# Tuning an antibody Fv against the toxin RelE

The site considered here on the addiction module toxin RelE poses a mixed chemical problem. Leucine, isoleucine and phenylalanine side chains lie among glutamates and lysines, and a loop offers exposed backbone. An antibody has to fit this patchwork of oily, charged and hydrogen-bonding groups with a single surface.

Target sequence: MFKIKFKESVAKDLKKISKVEISKILTKIETDLPTKAEILPNLKGEFLGLKKYRIGDYRVIFCLLDETTILITRIGHRGSVYKVK

Starting Fv: VH: QVQLVESGPEMRKPGESLKISCKTSGYSFSRYLHAWVRQLPGKGLQWMGIIDDLIDLTRYHPSVQGHVTMSTDSSLTTAYLQWSSLKASDTGIYYCARISVTEYDELTLDSWGQGTLVTVSS VL: DIQLTQSPDSLAVSLGERATINCKSSQSLLFKYVGKNKLAWYQHKSGQPPKLLFFWASTRVSGVSDRFSGSGSGTDFTLTIDNLQAEDVALYYCQHSSYFRLNFGQGTKLEIK

Folding the sequences together gives this model.
């Protein structure tokens, strides 16, 4: 069973999202993502092991740190989540 | 043309500091992980650590945790390995390598630097 | 922690013959969802950096001679070199990776008999 960790930068990401959507997103991250994380595809054009998980119009960018840990690196609207780099 | 060019051979005494470099070219630096791998005298290859410049994540092998520091400068497309206090047992050849994380998170070291000989002796 | 043990530590094989190098893992390397094994092979010739030969145990990297083959599953893996050539003299390593960790076997030295 994967445990979930968040990068500090995610706190800023969440400030841009409504309270209702945050609750939905975090519930999916805790309950659904662990069952899919290992088989979700890598981001195209990158070789870092970053993956994306879709929740409606939002995307959760993550990687697998170890056998028991998922690191959430970004959360954002599909139109803007990739713009940082 | 993918290239990783390491800094030249180094000679030091125990207790001295050292920072070696791995200048890369021919690929997008921030789209790959980088590793340092060493070969000590009479030993096989041993990974020392992996660094992800994009998310500022570094993972060290337990045997070098606290003894070395890995860093990057993405504007110079360069990876670094440094010691604050060298030991004689650090004598060896140090390779940098580009890591490609493939599907299902297999890490492959698909391009390597030429190696940096580090000699630490009294 | 996954440990990789190679055998033999060294071997000498006549030109044109077959060399066989084994790698045994302390735990299964099989990723059950797709049936792939997370194991790579490297060649390290004297005076050169290491070179990736195979990943997923048996997938040959472009440019690697078809005289080389990788096989095995679970905990037991084999690198085979057919029609051995002088240029194949090197150290050979298996490598497992998992979640930002790498492990190399201890290496196998291949020489011409």
């Amino acid at each position: 069973m994967f445990k979930i960790k968040f990068k500090e930068s995610v706190a800023k990401d969440l400030k841009k999202i409504s309270k209702v959507e945050i609750s939905k997103i975090l519930t999916k991250i805790e309950t659904d993502l662990p069952t899919k994380a290992e088989i979700l595809p890598n981001l195209k054009g990158e070789f870092l092991g970053l993956k994306k998980y879709r929740i409606g119009d939002y995307r959760v960018i993550f990687c697998l740190l170890d056998e028991t840990t998922i690191l959430i690196t970004r959360i954002g609207h599909r139109g803007s989540v990739y713009k940082v780099k | 043309q993918v290239q990783l060019v390491e800094s030249g051979p180094e000679m030091r005494k125990p207790g001295e500091s050292l920072k070696i470099s791995c200048k890369t070219s021919g690929y997008s630096f921030s789209r790959y992980l980088h590793a340092w791998v060493r070969q000590l005298p009479g030993k096989g290859l041993q990974w020392m650590g992996i660094i992800d410049d994009l998310i500022d994540l570094t993972r060290y092998h337990p045997s070098v945790q606290g003894h070395v520091t890995m860093s990057t400068d993405s504007s110079l497309t360069t990876a670094y390995l440094q010691w604050s206090s060298l030991k004689a047992s650090d004598t060896g050849i140090y390779y940098c390598a580009r890591i490609s994380v493939t599907e299902y998170d297999e890490l492959t070291l698909d391009s390597w630097g030429q190696g940096t000989l580090v000699t630490v002796s009294s | 922690d996954i440990q990789l043990t190679q055998s033999p530590d060294s071997l000498a094989v006549s030109l044109g013959e077959r060399a066989t190098i084994n790698c045994k893992s302390s735990q299964s390397l099989l990723f059950k969802y797709v049936g792939k094994n997370k194991l790579a092979w490297y060649q390290h010739k004297s005076g050169q950096p290491p070179k990736l030969l195979f990943f997923w145990a048996s997938t040959r990297v472009s440019g690697v001679s078809d005289r080389f083959s990788g096989s095995g599953s679970g905990t037991d893996f084999t690198l085979t070199i057919d029609n051995l050539q002088a240029e194949d003299v090197a150290l050979y390593y298996c490598q497992h990776s998992s979640y930002f960790r790498l492990n190399f076997g201890q290496g196998t030295k291949l020489e011409i008999k």

Residues are numbered sequentially along each chain, not by an antibody numbering scheme. Every structure and outcome below is a computer prediction, and none has been tested experimentally. Each round applies its swaps to the baseline, the best design so far, which begins as the starting Fv.

## Round 1: heavy-chain R31D

The CDR-H1 swap R31D leaves predicted affinity about level. Arginine hydrogen-bonds to the backbone of target G45, whereas aspartate forms a salt bridge with target K85. Both rest against target E46 and share a backbone hydrogen bond with target F47. One polar contact may simply offset the other, though contacts also shift elsewhere. The baseline stays.

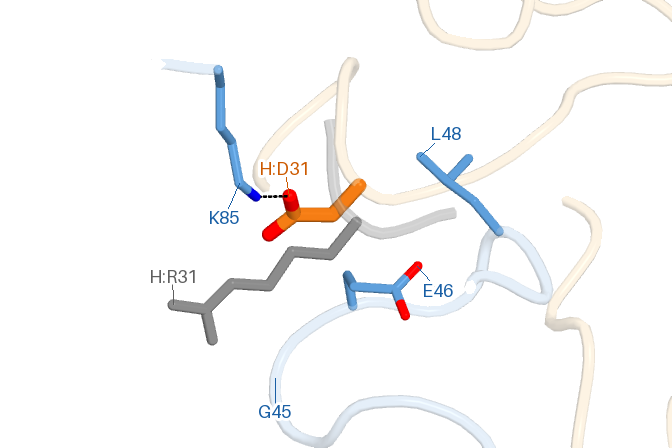
Heavy-chain R31D, with the old side chain in gray, the new one in orange and target G45, E46, L48 and K85 in blue. Here and below, any dashes link polar atoms that lie close in one sampled model; the text counts only contacts that most of the models share.

## Round 2: heavy-chain R31L + L54D

With R31L + L54D, predicted affinity falls sharply. In the baseline, heavy-chain L54 of CDR-H2 lies against target L48 and K85, but the variant cannot be placed reliably. Putting a carboxylate beside target L48 could be costly, although this round cannot separate the two swaps. Both are dropped.

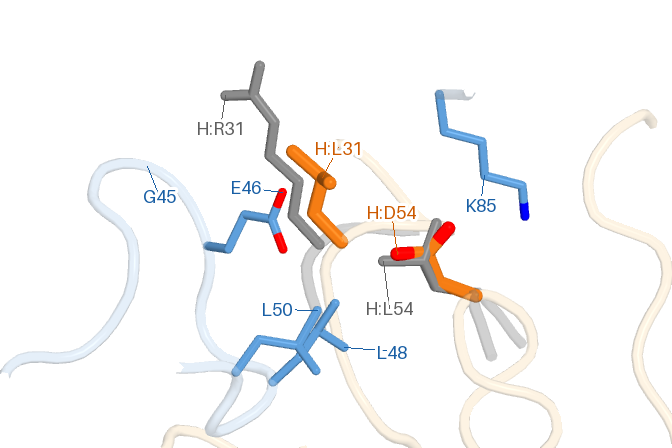
Heavy-chain R31L + L54D, laid onto the baseline's pose near target G45, E46, L48, L50 and K85.

## Round 3: heavy-chain L57P

Predicted affinity falls steeply with L57P in CDR-H2, and the swap is discarded. Leucine makes a nonpolar contact with target L65, while the proline variant has no dependable binding geometry. Proline restricts the backbone and removes an amide hydrogen, so it may distort the loop that also carries heavy-chain L54 and I55 to the target.

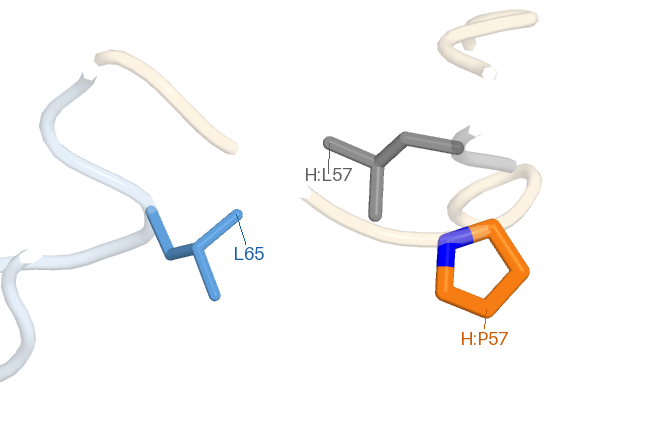
Heavy-chain L57P, overlaid on the baseline's pose beside target L65.

## Round 4: heavy-chain V101E

V101E in CDR-H3 brings a large fall in predicted affinity. Valine nestles against target F47, L48 and G49, and its backbone hydrogen-bonds to that of F47. The variant's placement is uncertain, but a glutamate here would probably have to shed water in largely nonpolar surroundings. Valine stays.

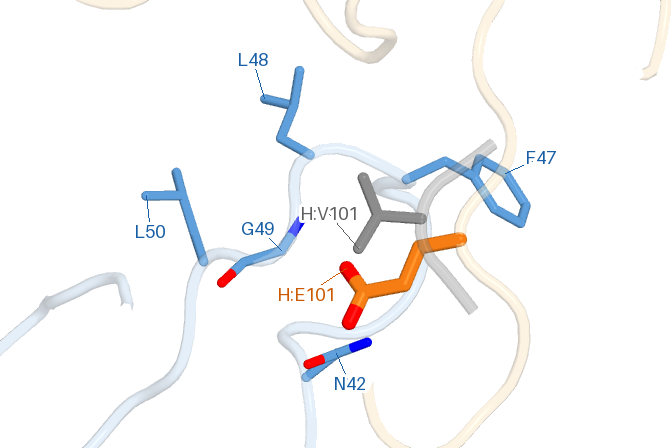
Heavy-chain V101E, laid onto the baseline's pose among target N42, F47, L48, G49 and L50.

## Round 5: heavy-chain R31I + light-chain F100L

Under heavy-chain R31I + light-chain F100L, predicted affinity falls far below the baseline. Light-chain F100, in CDR-L3, originally covers target C63 and L65, and no trustworthy complex emerges for the variant. Leucine may cover that strand less fully, or branched isoleucine may strain CDR-H1. Either could be responsible, and neither is kept.

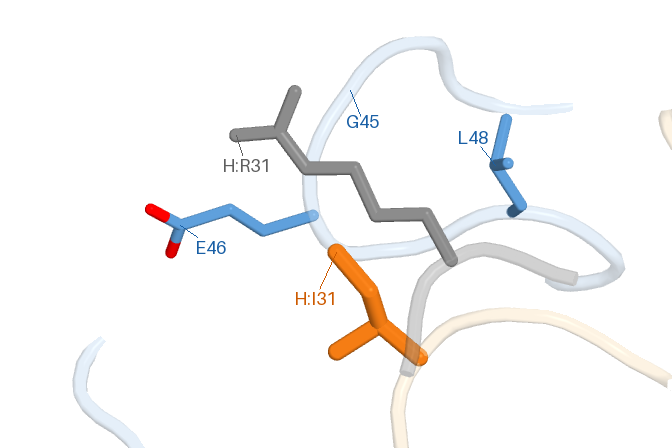
Heavy-chain R31I beside target G45, E46 and L48.

## Round 6: light-chain F100W + R101K

Predicted affinity falls with the CDR-L3 pair F100W + R101K, so the baseline stands. Before the swaps, the phenylalanine meets target C63 and L65, while the arginine only grazes target D66 and E67. Afterward, the pose is too uncertain to read. Tryptophan might crowd the strand, but its effect cannot be separated from the lysine's.

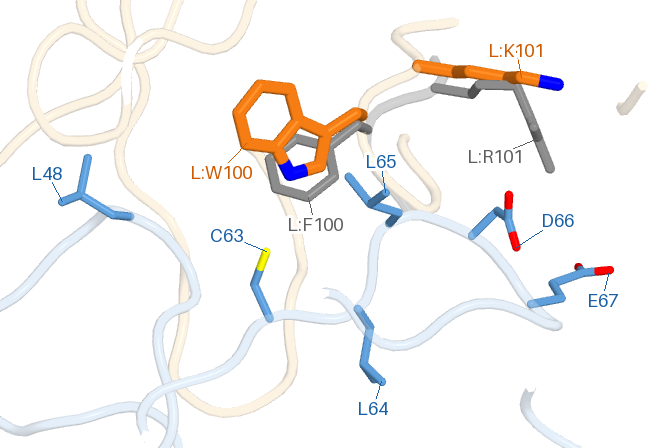
Light-chain F100W + R101K with target L48 and the stretch from C63 to E67.

## Round 7: heavy-chain R31K + D56E

With R31K + D56E, predicted affinity rises, and both swaps enter the baseline. Lysine keeps the contact with target E46 and the backbone bond to target F47, though here it lacks arginine's bond to target G45. In CDR-H2, the aspartate has no consistent partner, while the longer glutamate just reaches target K7. Light-chain F31 loses contact with target E38. Attraction to target K7 is a plausible contributor, but neither swap can take the credit alone.

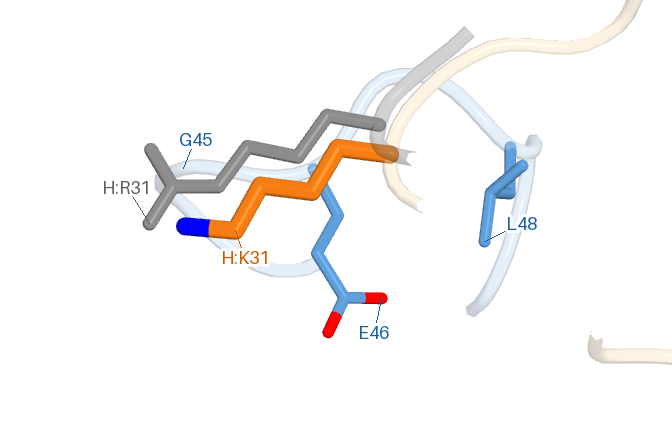
Heavy-chain R31K next to target G45, E46 and L48.

## Round 8: heavy-chain Y32S

Y32S in CDR-H1 makes predicted affinity fall and is not retained. The tyrosine ring leans on target F47, whereas serine only brushes target F47 and L48. Heavy-chain V101 also loses its backbone bond to target F47 and its contact with L48. New contacts from heavy-chain E103 to target P41 and N42 apparently do not compensate. The ring probably helps seat the target loop against neighboring antibody residues.

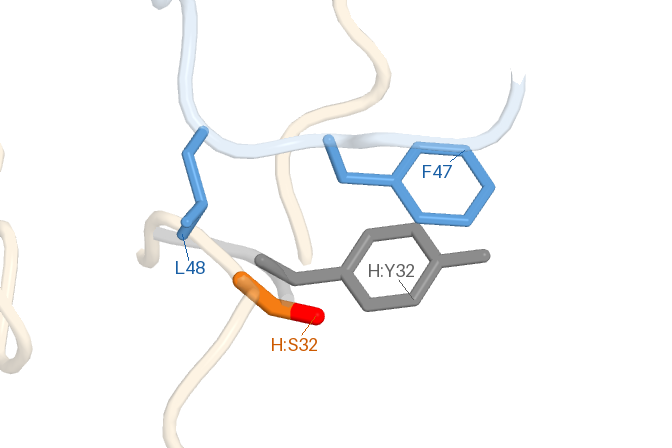
Heavy-chain Y32S with target F47 and L48.

## Round 9: heavy-chain S100R

Predicted affinity rises with S100R in CDR-H3, which joins the baseline. Serine and arginine both touch target F47, and light-chain F31 regains its contact with target E38. Arginine's long, flexible chain and flat cationic tip may suit the aromatic ring better, although the contacts do not establish a cation–π interaction.

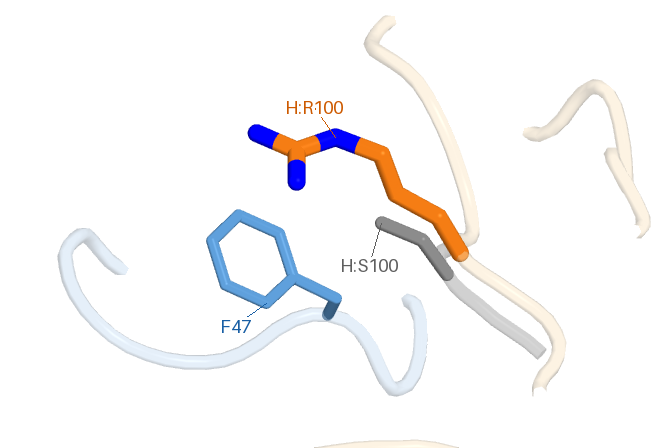
Heavy-chain S100R beside target F47.

## Round 10: heavy-chain D105K

After D105K in CDR-H3, predicted affinity falls a long way. Aspartate forms a salt bridge with target K51, and the lysine variant finds no well-defined pose. The reversal would set two positive charges face to face, likely turning attraction into repulsion. The baseline keeps aspartate.

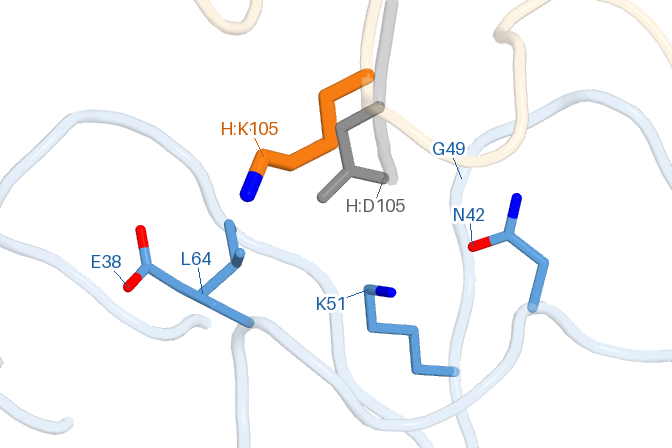
Heavy-chain D105K among target E38, N42, G49, K51 and L64.

## Round 11: heavy-chain K31L

Predicted affinity hardly moves with K31L, so lysine stays. Leucine preserves the contact with target E46 and the backbone bond to target F47. Elsewhere, heavy-chain I55 picks up target C63 as light-chain F31 releases target E38. This CDR-H1 position seems not to need a charge. That makes heavy-chain L54D the likelier cause of the fall in round 2, though the baseline has since changed.

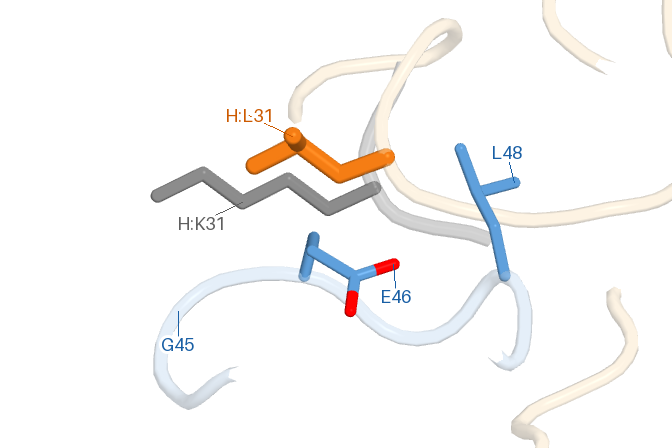
Heavy-chain K31L near target G45, E46 and L48.

## Round 12: light-chain F100Y

F100Y leaves predicted affinity essentially unchanged and is not adopted. Both rings lie against target L65, and the added hydroxyl gains no partner. Alongside rounds 5 and 6, this is consistent with a preference for a phenyl-sized ring, although leucine and tryptophan each come with a second swap.

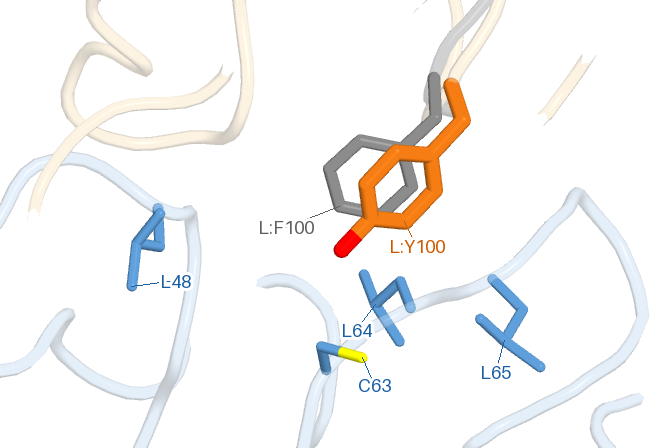
Light-chain F100Y with target L48, C63, L64 and L65.

## Round 13: heavy-chain E106L

E106L in CDR-H3 produces a rise in predicted affinity and is carried forward. Neither side chain makes lasting contact with the target. Heavy-chain I55 gains target C63 and light-chain F31 loses target E38, but the same exchange accompanies no gain in round 11. The contacts therefore do not explain the result, and an indirect effect on loop shape or charge is only a possibility.

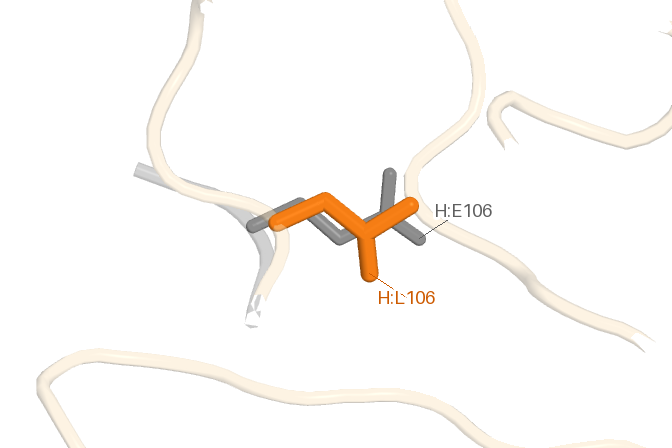
Heavy-chain E106L, with no target residue close enough to be drawn.

## Round 14: heavy-chain D105N

With D105N, predicted affinity falls, and aspartate remains. The salt bridge to target K51 gives way to glancing contacts with target N42, K51 and L64. Because asparagine is nearly the same size but neutral, the comparison points to negative charge as the useful feature.

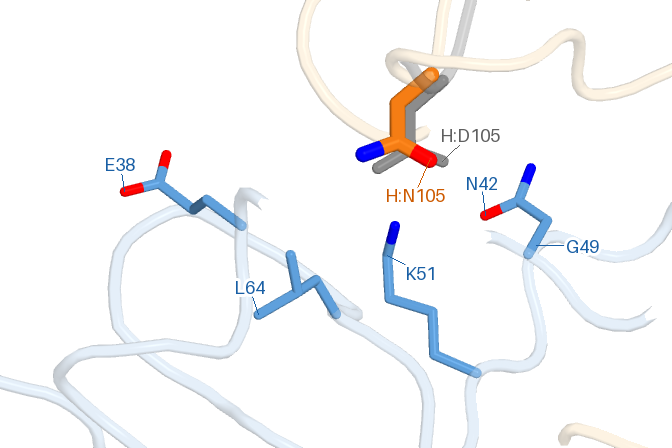
Heavy-chain D105N amid target E38, N42, G49, K51 and L64.

## Round 15: heavy-chain R100Y

Predicted affinity falls with R100Y, leaving the baseline as it is. Tyrosine meets target F47 just as arginine does, so the contacts alone offer no explanation. Since arginine also outperforms serine, its combination of reach, flexibility and positive charge may matter more than bulk.

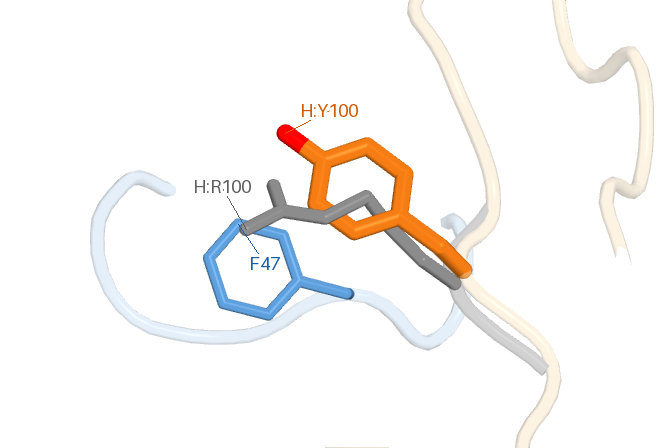
Heavy-chain R100Y next to target F47.

## Round 16: heavy-chain D105G

D105G leads to a fall in predicted affinity and is set aside. Glycine loses the salt bridge to target K51 and holds no contact of its own, although heavy-chain D52 now reaches target L48. The series at this position fits an electrostatic reading: removing the negative charge hurts, and reversing it appears to hurt more.

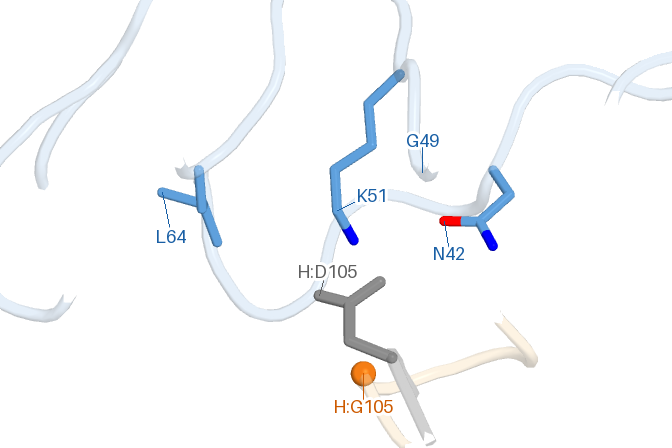
Heavy-chain D105G with target N42, G49, K51 and L64.

## Round 17: light-chain Y99P

With Y99P in CDR-L3, predicted affinity rises, giving a new baseline. Tyrosine hydrogen-bonds to target E38 and stretches along target L64 to E67. Proline gives up E38 and E67 but stays against L64, L65 and D66.

The wider interface also adjusts. Heavy-chain V101 gains a backbone hydrogen bond to target N42, light-chain F31 returns to target E38, and heavy-chain I55 trades target L50 for K7. Heavy-chain hydrogen bonds to target G45 and K7, present in the preceding baseline, disappear. Proline may stiffen CDR-L3 in a shape that lets the Fv settle better.

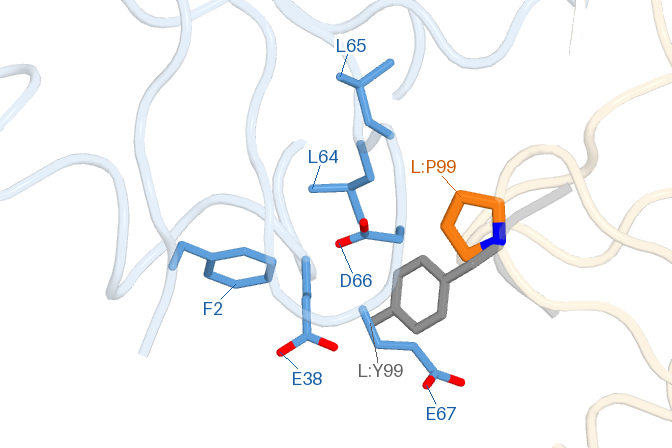
Light-chain Y99P with target F2, E38 and the stretch from L64 to E67.

## Round 18: heavy-chain Y104R

Predicted affinity falls sharply with Y104R in CDR-H3, so tyrosine is retained. Its ring rests on target I39, while arginine instead hydrogen-bonds to that residue's backbone. Heavy-chain V101 and E103 also lose their hydrogen bonds to target N42. The new polar bond seems a poor exchange for nonpolar cover and the neighboring network.

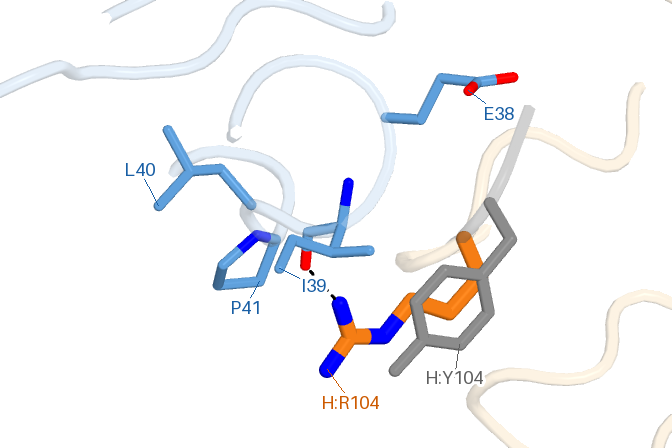
Heavy-chain Y104R beside target E38, I39, L40 and P41.

## The resulting design

The best design carries heavy-chain R31K + D56E + S100R + E106L and light-chain Y99P. Its predicted affinity is far above that of the starting Fv, and its interface is modelled with confidence.

Final Fv: VH: QVQLVESGPEMRKPGESLKISCKTSGYSFSKYLHAWVRQLPGKGLQWMGIIDDLIELTRYHPSVQGHVTMSTDSSLTTAYLQWSSLKASDTGIYYCARIRVTEYDLLTLDSWGQGTLVTVSS VL: DIQLTQSPDSLAVSLGERATINCKSSQSLLFKYVGKNKLAWYQHKSGQPPKLLFFWASTRVSGVSDRFSGSGSGTDFTLTIDNLQAEDVALYYCQHSSPFRLNFGQGTKLEIK

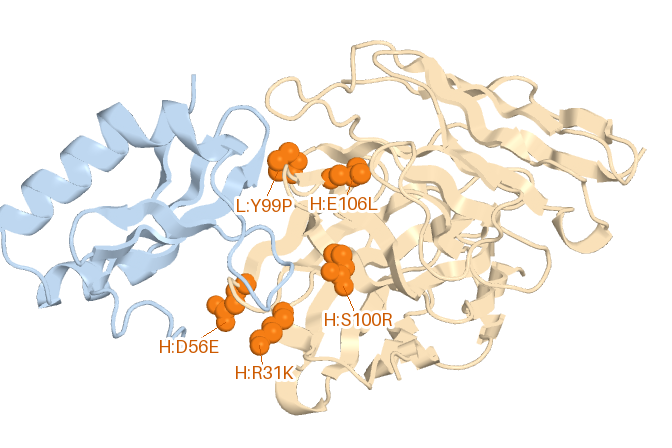
The whole final complex, with the target in pale blue, the Fv in pale orange and the side chains that differ from the start as orange spheres.

## What this target wants from a binder

The predictions favor close cover of target F47 and L48. On the heavy chain, that means an aromatic ring at 32, arginine at 100, compact nonpolar valine at 101, and the leucines at 33 and 54. Heavy-chain position 31 bonds to this loop through its backbone and accepts varied side chains.

Nearby, they favor a negative charge at heavy-chain 105 for target K51, an aromatic ring at heavy-chain 104 over target I39, and CDR-H3 hydrogen bonds to target N42. Along the strand around target L65, they prefer proline at light-chain 99 and phenylalanine or tyrosine at light-chain 100. Leucine outperforms glutamate at heavy-chain 106 without a clear structural reason.

On the heavy chain, the predictions argue against glutamate at 101, arginine at 104 and probably aspartate at 54, each of which puts a charge where a nonpolar contact belongs. They also disfavor shrinking heavy-chain Y32, neutralizing or reversing heavy-chain D105, and placing proline at heavy-chain 57.